# Changes to a nanobody against 5-hydroxyisourate hydrolase

Target, 5-hydroxyisourate hydrolase: MSRSPITCHILDSSLGKPAAGVQVRLQECKPSTTNVDVWESLAEGETDSDGRCTNLLPVSTSLRAGGLYKMVFKVKPYFEQSDRKCFYPWVEIPFEVVNAEEHYHIPLLISPYSYTTYRGS

Starting nanobody, numbered sequentially rather than by an antibody scheme: QLQLVESGGGLVQPGGSLRLSCEASGSTIIDYLMAWYRQAPGKQRELVAWIPYDGSTKYADSVKGRFTISRDNAKNTVYLQMNSLRPEDTAIYYCAAINILPENGPFHWGKGTPVTVSS

Every structure and every shift in binding here is a computational prediction, unconfirmed by measurement.

1. If we introduce P52L in CDR2, should we expect the binder to improve? No, expect no meaningful difference from the starting design, which remains the reference, the best design so far. Proline and leucine both rest against target Y118, and binder Y53 gains a hydrogen bond to the backbone of target R119. Either nonpolar side chain seems adequate beside the tyrosine ring.

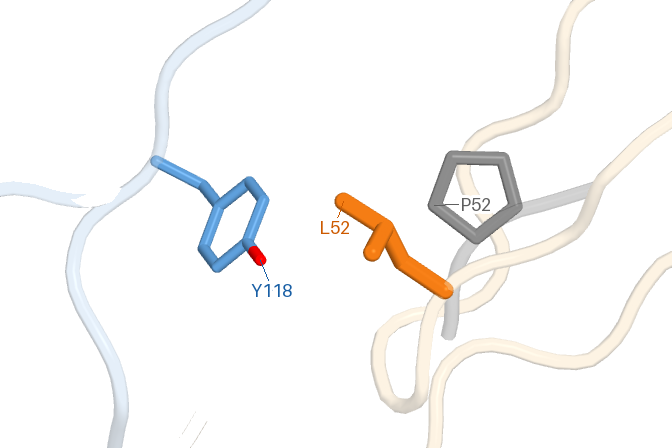
P52L beside target Y118, with the old side chain in gray, the new one in orange and target residues in blue. Dashes in these pictures mark polar contacts in a single prediction; the text goes by what most predictions agree on, which may be fewer bonds.

2. Does K58S, in CDR2, leave the target bound more firmly than the reference does? No, less firmly, according to the prediction. K58 has no stable partner on the target, and the serine mutant cannot be placed reliably, so the contacts do not explain the loss.

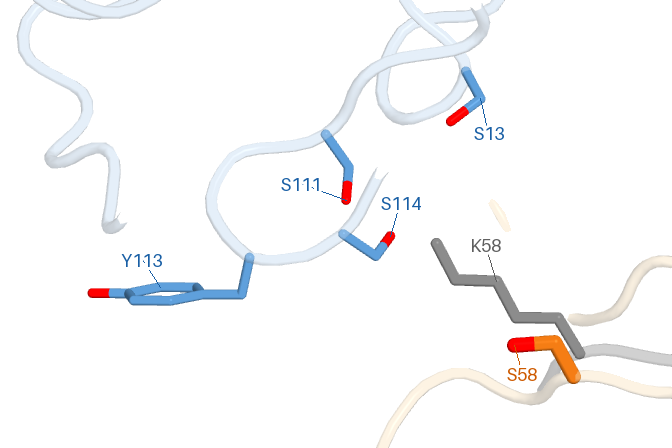
K58S with target S13, S111, Y113 and S114.

3. Should F107Y, in CDR3, be adopted or avoided? Avoided, since predicted binding drops. F107 lies against target G16 and K17, whereas the mutant's position on the target is uncertain. Tyrosine adds only a hydroxyl, which suggests that this spot has little tolerance for extra length or polarity.

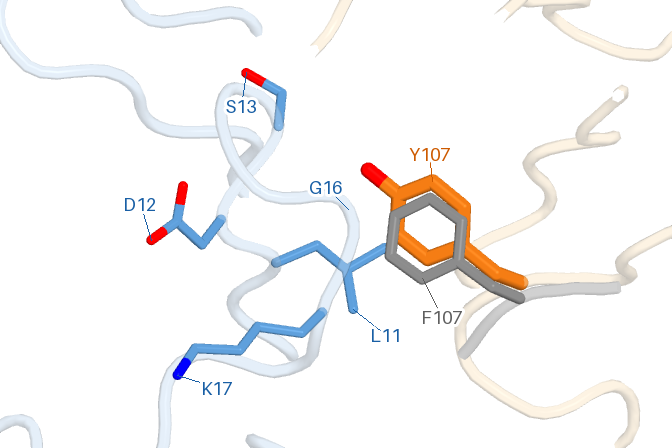
F107Y with target L11, G16 and K17.

4. Is F107E positive, negative or null for predicted affinity? Strongly negative, most likely. The ring that covers target G16 and K17 gives way to a carboxylate, and no dependable model of the complex emerges. Glutamate probably forfeits that packing while bringing a charge that is costly to shield from water.

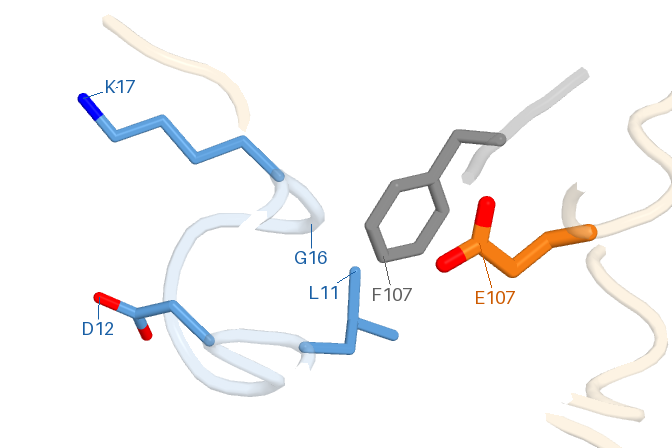
F107E with target D12, G16 and K17.

5. What is the binding outcome of P102W, in CDR3? No meaningful shift is predicted. P102 sits against target H105 and hydrogen-bonds through its backbone to target R52. Tryptophan only grazes R52, and binder Y37 stops packing against target S13. The large ring apparently finds nothing useful to fill, and the lost contacts seem to cost little.

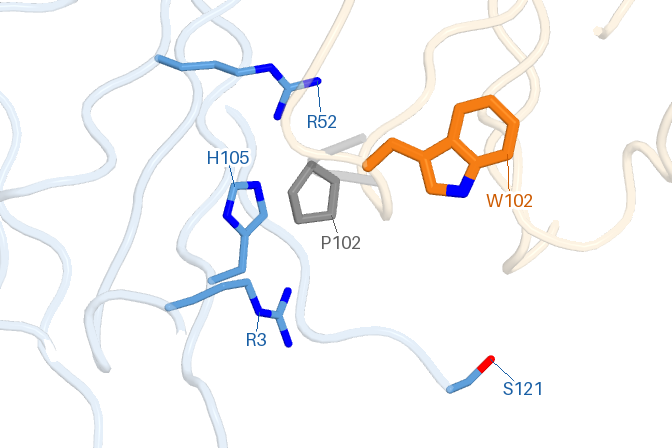
P102W with target R3, R52 and H105.

6. If we introduce I100N in CDR3, should we expect an improvement? No, expect a steep decline. I100 presses against target P107, pairing two hydrocarbon surfaces. The mutant has no trustworthy bound structure, but asparagine is similar in size and polar, so the likely problem is the loss of hydrophobic contact.

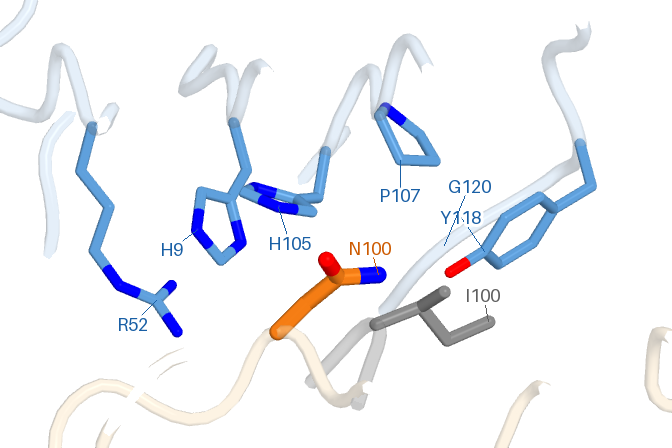
I100N with target H105, P107 and Y118.

7. Does N99L, also in CDR3, hold the target more firmly than the reference does? No, the computed binding is weaker. N99 makes no lasting contact with the target, and the mutant's placement is unresolved. Asparagine might help shape the loop, but the contacts offer no explanation.

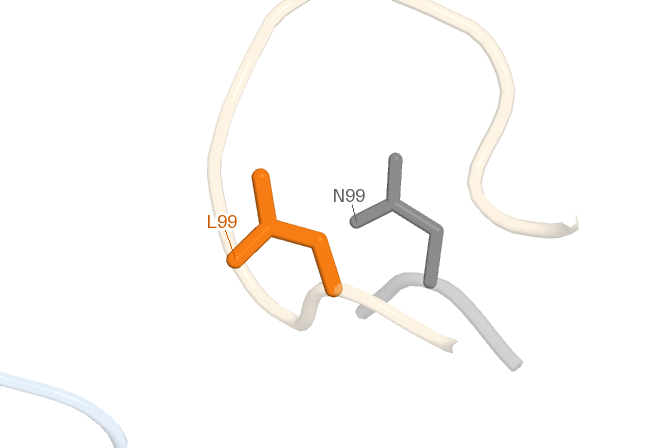
N99L, with no target residue close enough to be drawn.

8. Should F107R be adopted or avoided? Avoided, as predicted binding falls sharply. No reliable arrangement replaces the one in which phenylalanine meets target G16 and K17. As with glutamate, a charged group seems a poor substitute for the nonpolar ring, and the failure of both signs argues against simple repulsion by K17 as the whole cause.

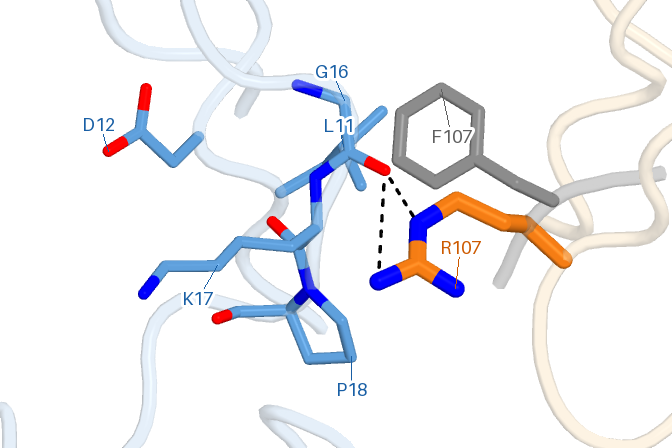
F107R with target G16, K17 and P18.

9. How does F107L rate for predicted affinity: positive, negative or null? Negative, most likely, though less so than the charged replacements. Leucine keeps the position hydrophobic but lacks the flat face that phenylalanine lays on target G16 and K17. The mutant's geometry is uncertain, yet the result suggests that shape matters as well as hydrophobicity.

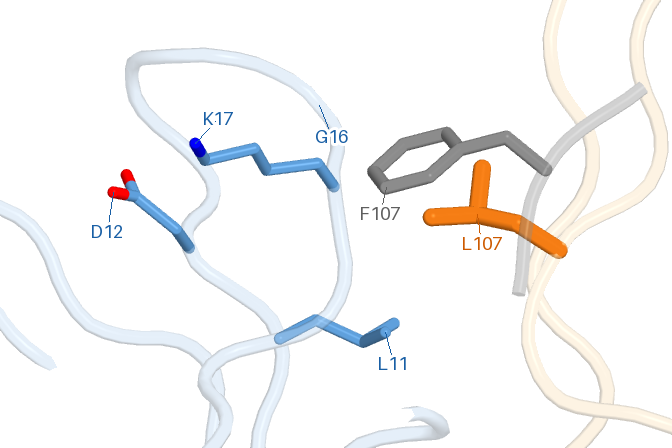
F107L with target L11, G16 and K17.

10. What does Y53F, in CDR2, do to binding? No meaningful shift is expected. Y53 only brushes target Y118, while phenylalanine settles against it. Elsewhere, binder R45 gains a hydrogen bond to the backbone of target G16, and binder P106 meets target H9. The hydroxyl appears dispensable, but the added contacts bring no clear advantage and the change is not kept.

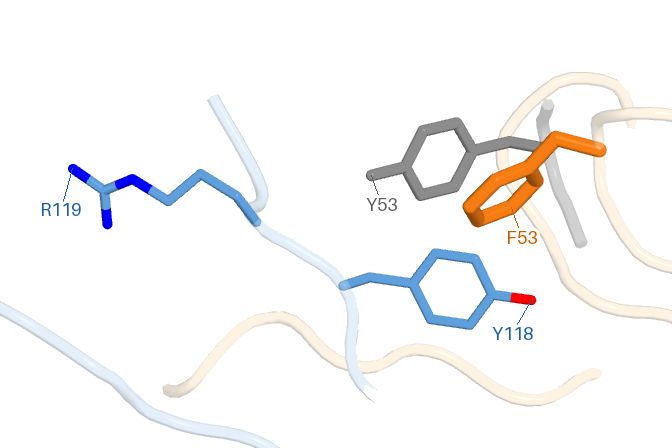
Y53F with target Y118 and R119.

11. If we introduce F107T, should we expect the binder to improve? No, expect a large decline. Threonine is short, branched and polar, and probably cannot span the surface that phenylalanine covers at target G16 and K17. The modelled complex is too uncertain to show what it does instead.

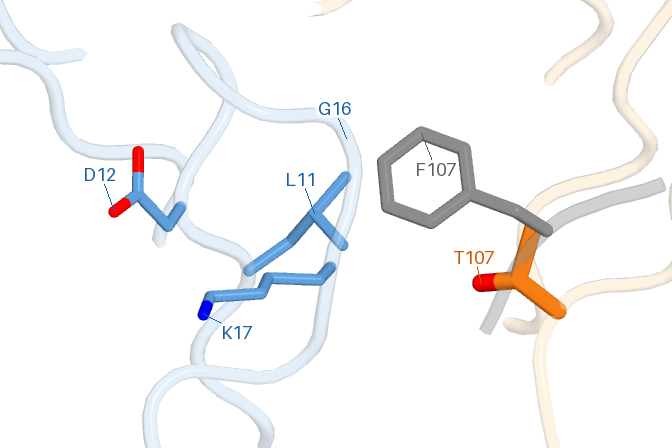
F107T with target L11, G16 and K17.

12. Is the target bound more firmly with L33F, in CDR1, than with the reference? No, about as firmly in the prediction. L33 just reaches target L109 and Y118, and phenylalanine makes fuller contact with both. Binder R45 also gains a hydrogen bond to the backbone of target G16. This hydrophobic patch seems to accept a larger side chain without rewarding it, so leucine stays.

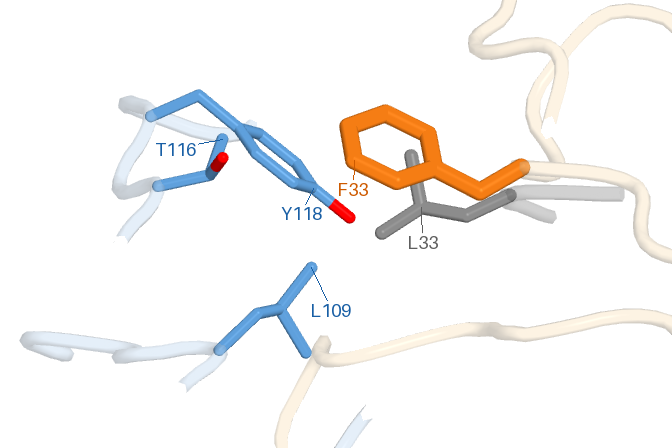
L33F with target L109, T116 and Y118.

13. Should Y53L be adopted or avoided? Avoided, because modelled binding drops. Tyrosine's light touch on target Y118 disappears, and leucine finds no consistent partner. Since phenylalanine is tolerated here, an aromatic ring may be what allows this position to reach the target's ring.

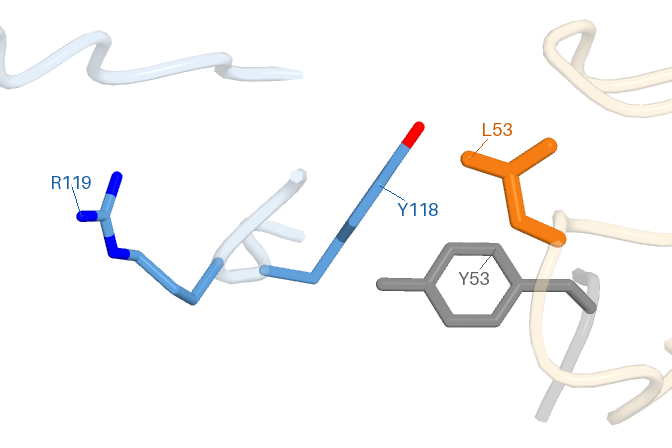
Y53L with target Y118 and R119.

14. Is Y53V positive, negative or null for predicted affinity? Negative, most likely. Valine is shorter still than leucine and presumably also falls short of target Y118, although this mutant cannot be positioned with confidence. The result fits a preference for an aromatic residue at binder position 53.

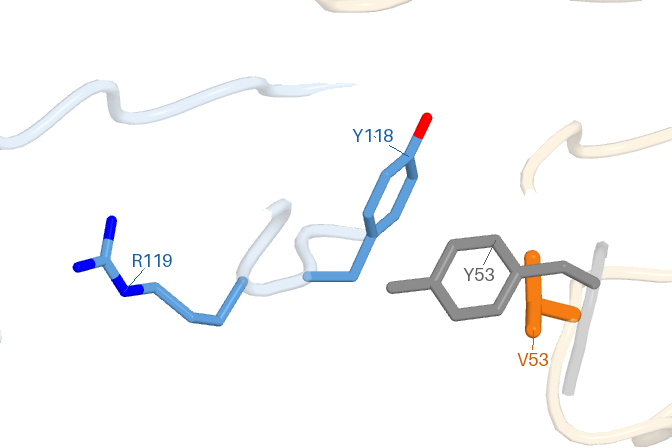
Y53V with target Y118 and R119.

15. What is the binding outcome of P106R, in CDR3? A large predicted improvement, and this mutant becomes the reference. P106 rests on target P18, whereas arginine holds no persistent contact with the target. The gains appear at binder E103, which now lies against target R3 and hydrogen-bonds to target T7 and H103. Removing proline's backbone constraint may let the loop bring E103 to these polar partners. With no other replacement tried here, the loss of proline cannot be separated from the arrival of arginine.

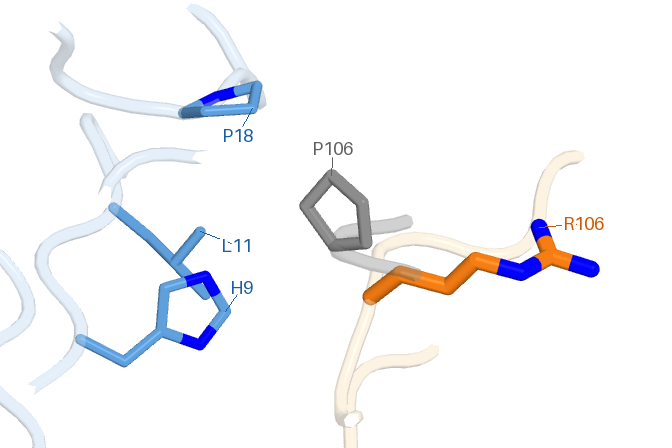
P106R with target H9, L11 and P18.

16. If we add P102D, in CDR3, to the reference carrying P106R, should we expect the binder to improve? Yes, improvement is expected, and the change is kept. In this background, proline and aspartate alike only skim target H105. Binder N104 regains the backbone hydrogen bond to target R52 that it has in the starting design, while binder I100 loses contact with target P107 and binder E103 loses its bond to target T7. This exchange does not clearly explain the gain. A small acidic residue may suit a loop near target R3 and R52. Removing proline may not suffice, since P102W is neutral, though that mutant lacks P106R.

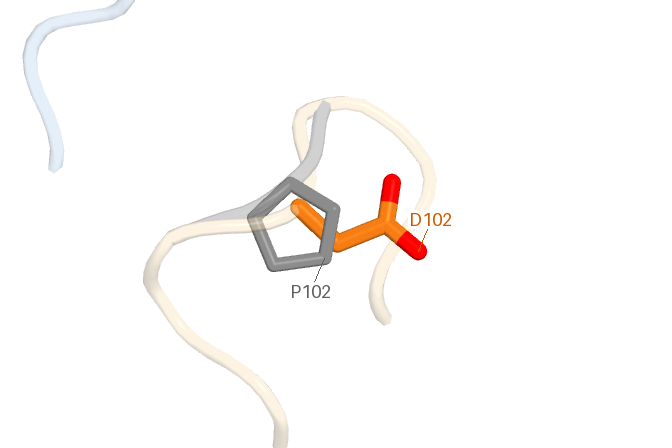
P102D, with no target residue close enough to be drawn.

The best design overall is P102D/P106R, predicted to bind far better than the starting nanobody, with an interface modelled at moderate confidence.

Its sequence is: QLQLVESGGGLVQPGGSLRLSCEASGSTIIDYLMAWYRQAPGKQRELVAWIPYDGSTKYADSVKGRFTISRDNAKNTVYLQMNSLRPEDTAIYYCAAINILDENGRFHWGKGTPVTVSS

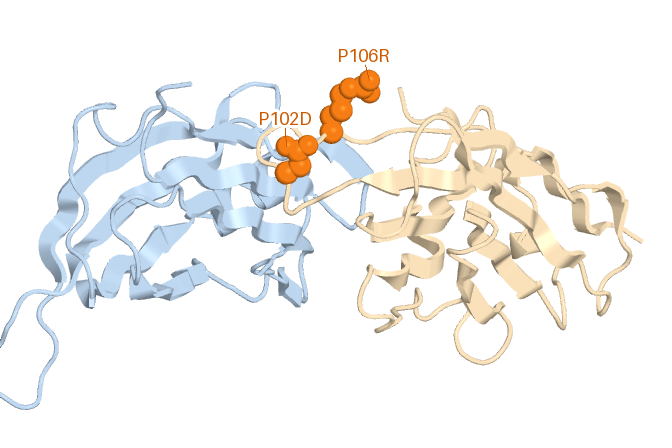
The whole final complex, with the target in pale blue, the binder in pale orange and the P102D/P106R side chains as orange spheres.

Against this target, the predictions favor a binder that covers the stretch from target L11 to K17. Binder F107 lies on target L11, G16 and K17, and phenylalanine outperforms every replacement tried. Binder I98, Q44 and W109 add packing along this stretch, while framework residues Y37, R45 and L47 hydrogen-bond to the target backbone, although none of these is tested by a change.

Around target L109 and Y118, the predictions favor nonpolar and aromatic side chains, supplied by binder W50, P52, Y53, I100 and L101. Position 100 appears to need a hydrophobic residue and position 53 a ring, while extra bulk at 33 or 52 earns nothing.

At the polar patch of target R3, R52 and H103, they favor a CDR3 with aspartate at 102 and arginine at 106, both apparently acting indirectly. In that loop, binder E103 forms a salt bridge with target R3 and a hydrogen bond to target H103, and the backbone of binder residues 103 to 105 hydrogen-bonds to target R52.

The largest predicted losses, and so the changes to avoid most, come from a charged or small polar residue at binder position 107 and from asparagine at 100. Aliphatic residues at 53 are also disfavored, as are K58S and N99L, which show that a residue without steady target contact is not necessarily free to change.